Nanobody substitutions against Leptospira cytochrome c

A glutamate stood out at this site on Leptospira cytochrome c, a charged side chain in a loop otherwise rich in proline and hydrophobic residues. The binder was a nanobody, and each chain is numbered sequentially, without an antibody numbering scheme. All structures and binding effects here were computed, and none was tested by experiment.

Target sequence: MIETQKEKRFRFLFVFFLLSASSILQNCSLAEDAELKKGREIFEKYCVLCHGSEGLGNGKLANGKNVRPANLQISRLTDEQKYQIITKGGQAVGRSSFMPPWGLEFSQSDLKSLVLYINTLKKQ

Starting nanobody: EVQLVESGGGLVQAGGSLGLSCSASGLIIILHSMGWYRQAPGKQREFVARIGITGNLKYADTVKGRFTISRDNAKNTVYLQMNSLKPEDTAVYYCSSVVTEDSNYWGQGTLVTVSS

A model of the two together, with the target as the first chain:
Amino acid sequence: MIETQKEKRFRFLFVFFLLSASSILQNCSLAEDAELKKGREIFEKYCVLCHGSEGLGNGKLANGKNVRPANLQISRLTDEQKYQIITKGGQAVGRSSFMPPWGLEFSQSDLKSLVLYINTLKKQ
Amino acid sequence: EVQLVESGGGLVQAGGSLGLSCSASGLIIILHSMGWYRQAPGKQREFVARIGITGNLKYADTVKGRFTISRDNAKNTVYLQMNSLKPEDTAVYYCSSVVTEDSNYWGQGTLVTVSS
């Protein structure tokens, strides 16, 4: 059985392509994991007080008369709408003033990571 | 309704110290970026100090090392400790709470006069 130069080149090119594709997918997964970790860190430290650890709107401050945090698990908002509410605060978008403008506390990329993490809380 | 009520202003000699308080109602200060601004006669209101929701602190360059912002969550109160006061610190001091990127709630202000 004799392998031609064409078959060797095709095999090497195919293997190299598969290896390159695998590296790209692994790098994307590692970047997503790092982004989700950042979003989770922000959520757990600053958002849980109101929204609860599972995003149900049942955090320790939710028992106040004027504090009614959204249930993030059933949110119908787009990613951009979530980002705008988090960045600008609730009052700027016609919602509660108890949701502060986090754009003054965190960078754009941090808040996008937070939105990515919040999306993992959706049950639908 | 949000209300911010400043107190503690008065007359003090240069080199002295004065503590300001800001009592908040209608909001929970730990959920807001809280700050102090001041306005001297004939001048624009200027930033003095801020304590962010995360606890991060920011000061105007003119007050760094002399002023300290803090908060007491149990009393829903923000403080500004002012040390080594100078005549140029004379102003009406306003408590603020961030509402949007472009707007704040404001108190009525408390006058601080620093005499030489």

In the starting model, CDR1 lay against target C50, L61 and F98. CDR2 hydrogen-bonded to the glutamate, target E105, and touched target Y46, P100, W102 and F106. CDR3 reached target Q91 and A92 on a helix and P101 and L104 in the loop. Each mutant was made from the baseline, the best design so far, and compared with it.

Mutant 1. H32→L + T54→M + Y105→N altered all three binder loops. H32 had grazed target S97, T54 had packed against target Y46, E105 and F106 with a hydrogen bond to E105, and Y105 had hydrogen-bonded to target Q91. Predicted affinity fell, and the starting design remained the baseline. The model could not place the mutant reliably. Removing hydrogen-bonding hydroxyls may have hurt, but no single substitution could be blamed.

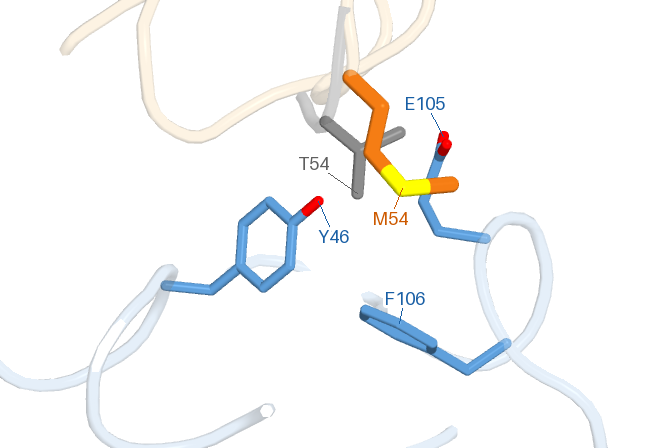
T54→M near target Y46, E105 and F106, with the old side chain gray, the new one orange and target residues blue. These views use one predicted model apiece and draw its polar contacts as dashes; the text goes by what most predictions agree on, which may be fewer bonds.

Mutant 2. V99→P replaced a CDR3 valine that rested against target Q91. By the model, the mutant was less likely to bind, and it was dropped. No dependable binding geometry emerged. Proline restricts the backbone and lacks an amide hydrogen, so it may have distorted the loop at this position.

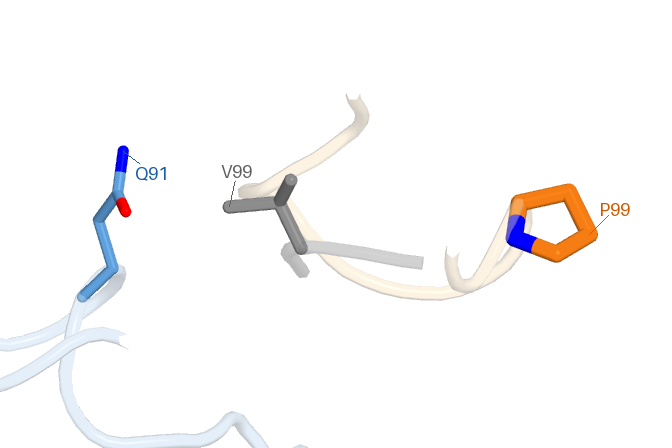
V99→P beside target Q91, with the mutant laid onto the earlier design's pose.

Mutant 3. G52→R + I53→H + T100→E changed CDR2 and CDR3. G52 had just reached target E105, I53 had contacted target P100, W102 and E105 with a backbone hydrogen bond to the last, and T100 had touched target A92. Predicted affinity declined, so the baseline stood. The complex was too uncertain for its contacts to be read. Larger polar or charged groups may have been hard to accommodate.

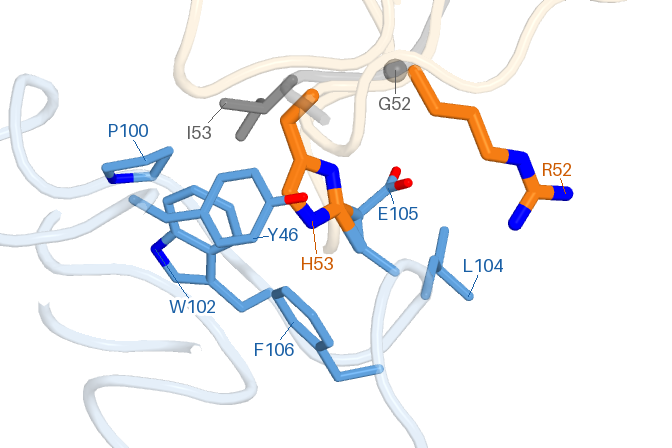
I53→H and G52→R among target Y46, P100, W102, L104, E105 and F106.

Mutant 4. E101→L replaced a CDR3 glutamate that only skimmed target T87, P101 and G103. Predicted affinity rose, and this became the baseline. The leucine packed against target K88, P101, G103 and L104, although binder L31 lost contact with target C50. The patch apparently suited a hydrophobic side chain, which can be buried without the cost of stripping water from a carboxylate.

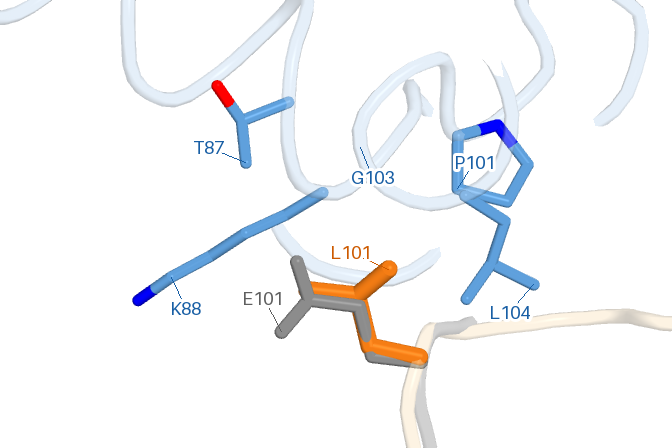
E101→L with target T87, K88, P101, G103 and L104.

Mutant 5. I29→V + L101→E shortened a CDR1 residue with no persistent target contact and removed the leucine lying on target K88, P101, G103 and L104. The pair lowered predicted affinity and was discarded. V29 also stayed off the target, and the restored glutamate made only glancing contacts. Binder T100 gained packing on target Q91, while binder T54 lost its packing on target E105. Given mutant 4, losing the leucine was the likely cause.

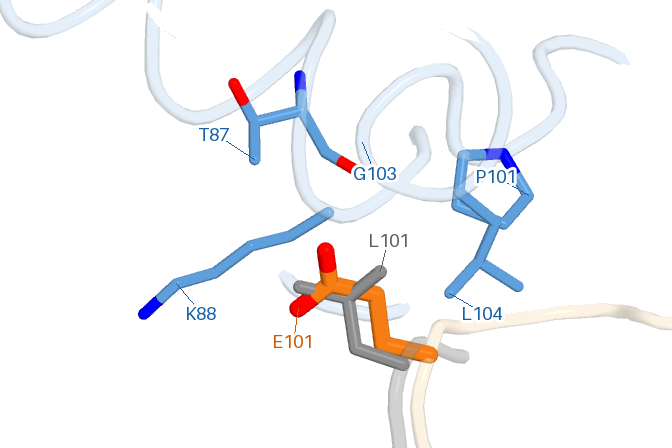
L101→E with target T87, K88, P101, G103 and L104.

Mutant 6. I28→F changed a CDR1 isoleucine that had touched target F98 at the start but had no consistent contact in this baseline. The model rated the mutant more likely to bind, and F28 was carried forward. Its ring lay against target L61 and F98, and binder L31 regained target C50. The larger aromatic side chain probably reached a hydrophobic surface that isoleucine covered poorly.

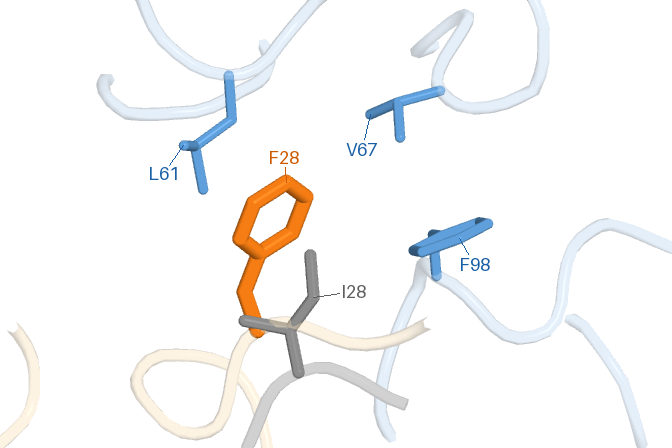
I28→F near target L61, V67 and F98.

Mutant 7. I53→M + V98→P + V99→K came next. In CDR2, I53 had touched target P100, W102 and E105, with a backbone hydrogen bond to E105; in CDR3, V98 had met target L104 and V99 target Q91. Predicted affinity increased, and all three entered the baseline. M53 retained only the packing on W102 and E105, while P98 and K99 kept their predecessors' partners. Binder G26 gained a backbone hydrogen bond to target S97, and binder H32 and L101 reached target P100 and T87, respectively. Binder L31 left target C50 and L61, and binder T54 lost a backbone hydrogen bond to target E105. Proline may have stiffened CDR3 usefully, but its contribution was not isolated.

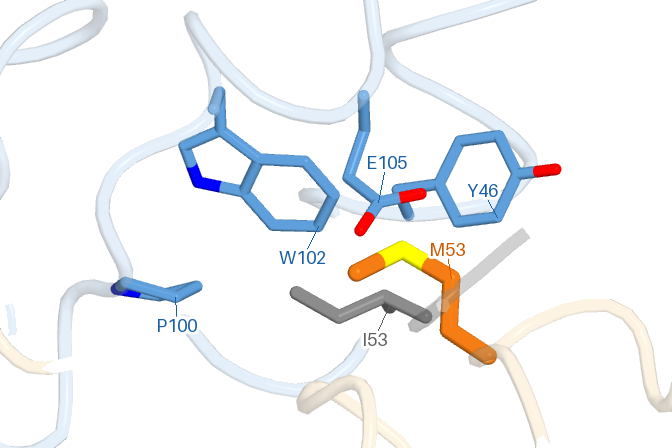
I53→M among target Y46, P100, W102 and E105.

Mutant 8. H32→S + M53→I replaced the CDR1 histidine on target P100 and the CDR2 methionine on target W102 and E105. Predicted affinity went up, and both substitutions were kept. S32 made no lasting contact, but I53 packed against target Y46, P100, W102 and E105 and recovered the backbone hydrogen bond to E105. Binder L31 also reached target L49. The fuller CDR2 contact plausibly helped, perhaps with room freed by the small serine.

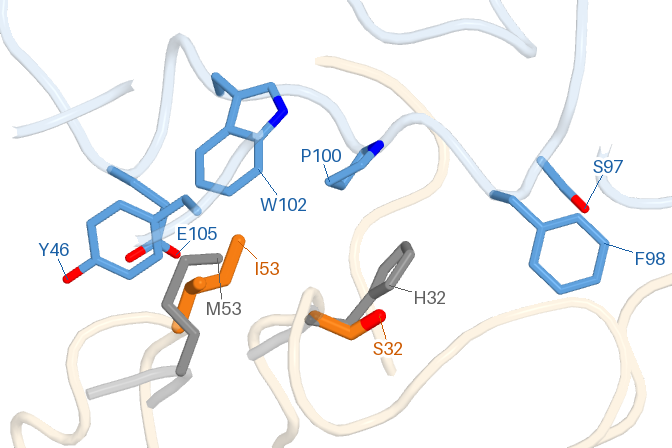
M53→I and H32→S with target Y46, S97, F98, P100, W102 and E105.

Mutant 9. T100→G + L101→D altered neighbors in CDR3, where T100 had sat on target A92 and L101 on target T87, K88, G103 and L104. Binding became less likely in the model, and neither was retained. Both new residues merely brushed the target, and binder L31 lost target Y46, although binder Y105 gained packing on target Q91. Aspartate, like glutamate before it, seemed a poor replacement for leucine despite the nearby target K88. Glycine may also have loosened the loop.

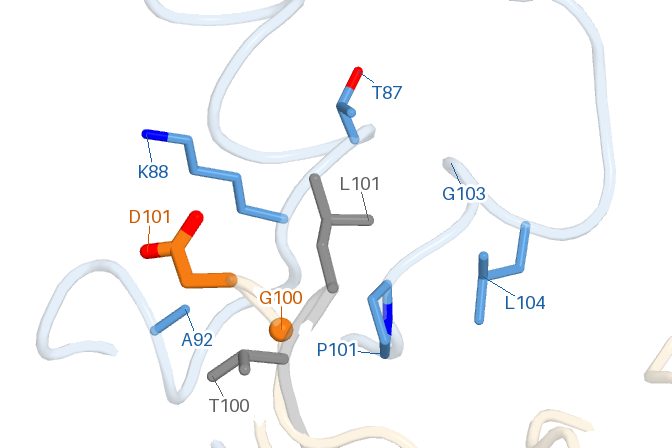
L101→D and T100→G near target T87, K88, A92, P101, G103 and L104.

Mutant 10. N56→P + T100→V changed a CDR2 asparagine at the edge of target E105 and the CDR3 threonine on target A92. Predicted affinity dropped, leaving the baseline in place. V100 still touched A92, but P56 had no stable partner, and binder I30 and L31 lost target L49 and Y46, respectively. Either a constrained CDR2 backbone or the missing threonine hydroxyl could have shifted the fit.

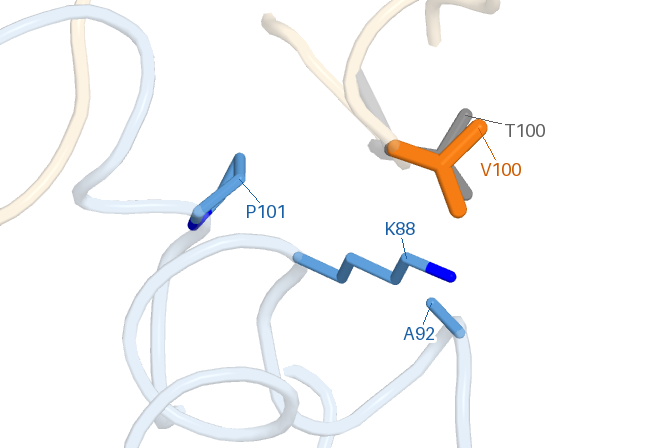
T100→V beside target K88, A92 and P101.

Mutant 11. G52→W + K99→L replaced the CDR2 glycine that grazed target E105 and the CDR3 lysine against target Q91. Predicted affinity was about the same, and the baseline was kept. W52 packed against target E105 and hydrogen-bonded to the backbone of target L104, while L99 held on to Q91. Binder T54 gained a backbone hydrogen bond to target E105 and binder P98 reached target P101, but binder L31 lost target Y46. The contacts did not explain why these additions brought no net benefit.

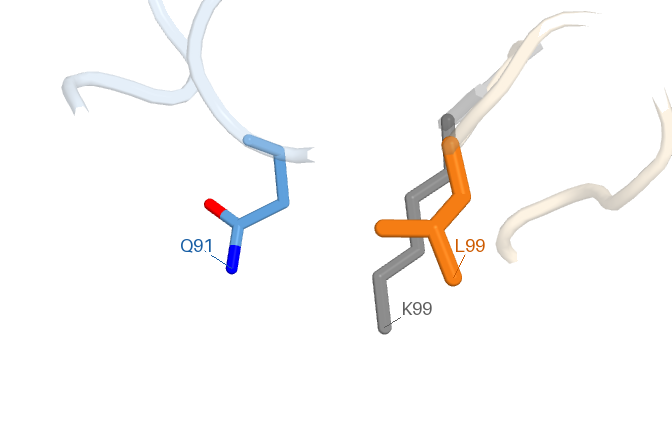
K99→L beside target Q91.

Mutant 12. D102→N neutralized a CDR3 aspartate with no regular contact on the target. The modeled likelihood of binding hardly moved, and D102 stayed. The asparagine found no partner either, suggesting that this charge mattered little to the interface.

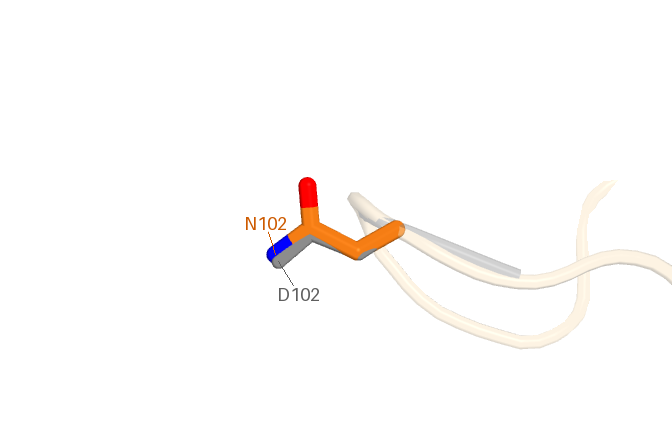
D102→N, with no target residue near enough to be drawn.

Mutant 13. I29→V + I53→N changed a CDR1 residue lacking steady contact and the CDR2 isoleucine that touched target Y46, P100, W102 and E105. Predicted affinity rose, making this the new baseline. V29 remained off the target. N53 kept the packing on W102 and E105 and the backbone hydrogen bond to E105, and added a hydrogen bond to the backbone of target P101. Binder T54 and N56 both gained hydrogen bonds to target E105, with T54 also packing against it, while binder L31 left target Y46 and L49. This polar network was the likelier source of the gain, though the two substitutions were not tried separately.

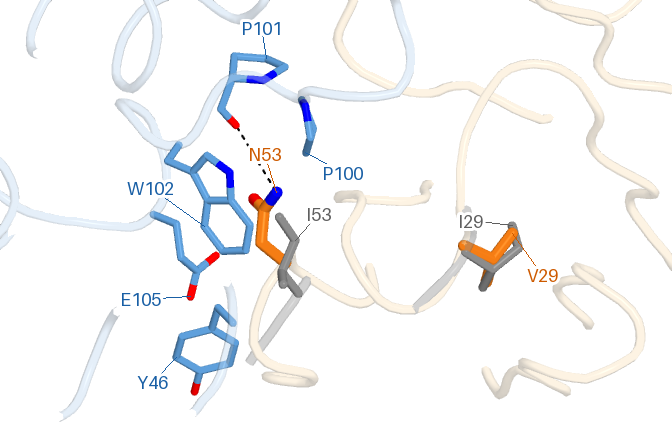
I53→N and I29→V, shown with target Y46, P100, P101, W102 and E105.

Mutant 14. L31→N put a polar residue in place of the CDR1 leucine on target W102. Predicted affinity held roughly level, so L31 was retained. The asparagine touched target P100 and W102. A side chain of similar size apparently served here without being hydrophobic.

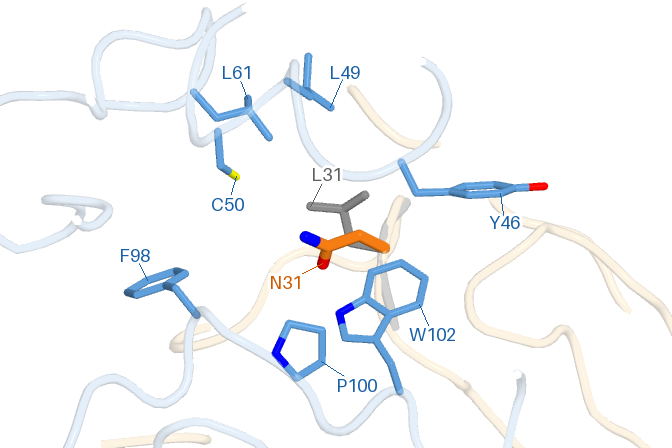
L31→N among target Y46, L49, C50, L61, F98, P100 and W102.

Mutant 15. N53→L + K99→T replaced the CDR2 asparagine bonded to the backbone of target P101 and the CDR3 lysine on target Q91. Predicted affinity fell sharply, and the mutant was set aside. L53 packed against target P100, W102 and E105 and kept the backbone hydrogen bond to E105, but the bond to P101 was gone. T99 made only marginal contacts. Binder L101 lost target T87, while binder L31 gained target L49. Both the missing amide at 53 and the shorter reach at 99 may have contributed.

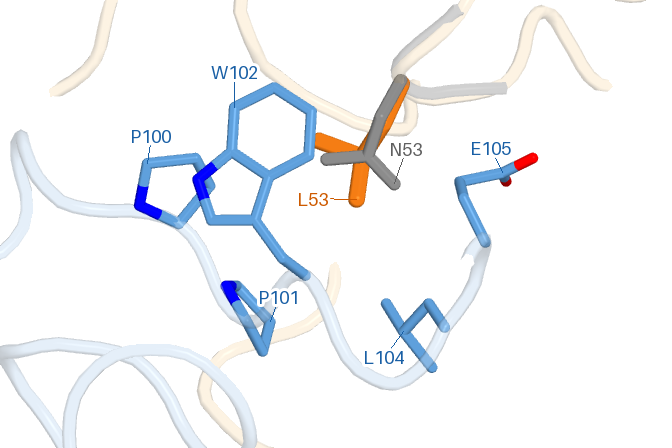
N53→L with target P100, P101, W102, L104 and E105.

Mutant 16. G26→S + P98→V + Y105→H altered CDR1 and CDR3. G26 had made a backbone hydrogen bond to target S97, P98 had rested on target L104, and Y105 had lightly touched target Q91 and S97. By the model, the mutant was far less likely to bind, and the baseline stood. V98 contacted target P101 and L104, but S26 and H105 had no steady partners. Binder F28, I30 and L31 lost target C50, L49 and W102, respectively, although binder T54 gained a backbone hydrogen bond to target E105. CDR1 may have needed a backbone shape that glycine permits, but the CDR3 substitutions could also have been responsible.

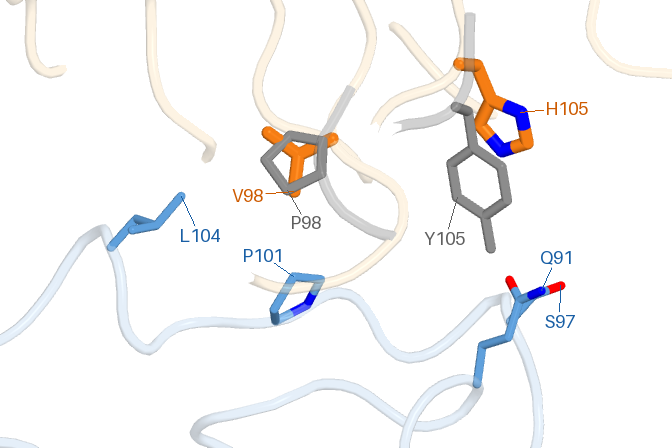
P98→V and Y105→H near target Q91, S97, P101 and L104.

Mutant 17. L31→W + L101→Y put aromatic rings in place of the CDR1 leucine on target W102 and the CDR3 leucine on target T87, K88, G103 and L104. A large fall in predicted affinity followed, and both leucines stayed. W31 touched target Y46 and W102, while Y101 kept the old partners except K88. Binder F28 lost target C50, and binder T54 lost both its packing and its hydrogen bond with target E105. One or both rings may have been too bulky for the rest of the interface to seat properly.

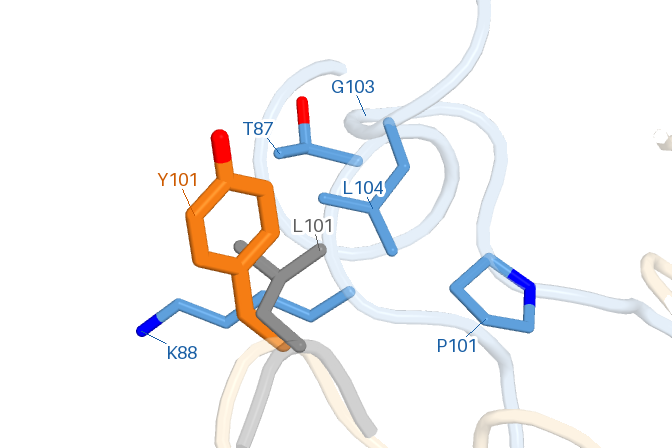
L101→Y with target T87, K88, P101, G103 and L104.

Mutant 18. P98→G + Y105→H replaced the CDR3 proline on target L104 and the tyrosine that skimmed target Q91 and S97. Predicted affinity dropped steeply, and the pair was rejected. G98 had no sustained contact, while H105 hydrogen-bonded to target Q91. Binder K99 gained a salt bridge with target E105, packed against target L104 and hydrogen-bonded to its backbone. However, binder T100 lost target A92, and binder L101 lost target T87 and K88. A more flexible CDR3 may have slipped off the helix, a loss the new polar contacts apparently could not offset.

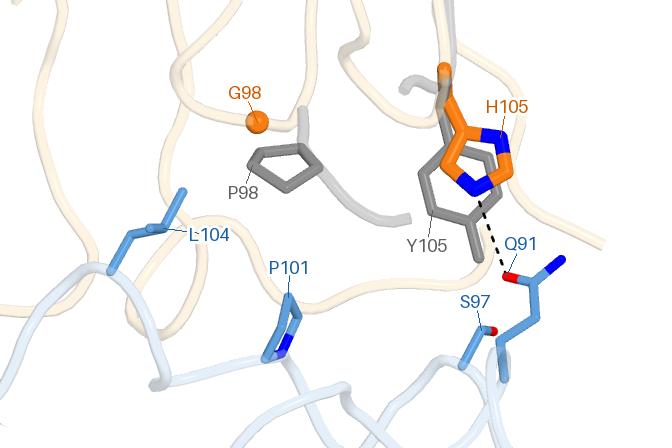
Y105→H and P98→G near target Q91, S97, P101 and L104.

The best design overall was mutant 13, which differed from the start by I28→F + I29→V + H32→S + I53→N + V98→P + V99→K + E101→L. Its predicted affinity was far higher than that of the starting nanobody, and its interface was modeled with confidence.

Final nanobody: EVQLVESGGGLVQAGGSLGLSCSASGLFVILSSMGWYRQAPGKQREFVARIGNTGNLKYADTVKGRFTISRDNAKNTVYLQMNSLKPEDTAVYYCSSPKTLDSNYWGQGTLVTVSS

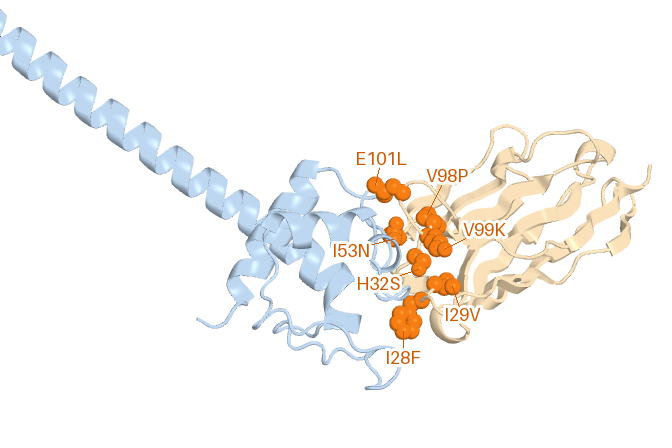
The whole final complex, with the target pale blue, the binder pale orange and side chains that differ from the start as orange spheres.

For this target, the predictions favored hydrophobic anchors in CDR1 and CDR3 together with a polar CDR2. The clearest evidence, from single substitutions, supported phenylalanine at binder 28, finally against target C50, L61, V67 and F98, and leucine at binder 101, against target T87, K88, G103 and L104. Combined substitutions pointed to compact hydrogen-bonding residues at binder 53, 54 and 56 around target E105, with N53 also reaching the backbone of target P101. With the same caveat, they favored binder G26 at target S97, binder P98 on target L104, a side chain at binder 99 able to pack against target Q91, and binder T100 on target A92.

The predictions disfavored an acidic residue at binder 101 and proline at binder 99. The largest predicted losses came from mutants that enlarged binder 31 and 101 together, replaced binder N53 and K99 together, or changed both binder P98 and Y105. Each gained contacts somewhere while giving up others, so the model seemed to favor preserving the anchors and the CDR2 network over adding contacts at their expense.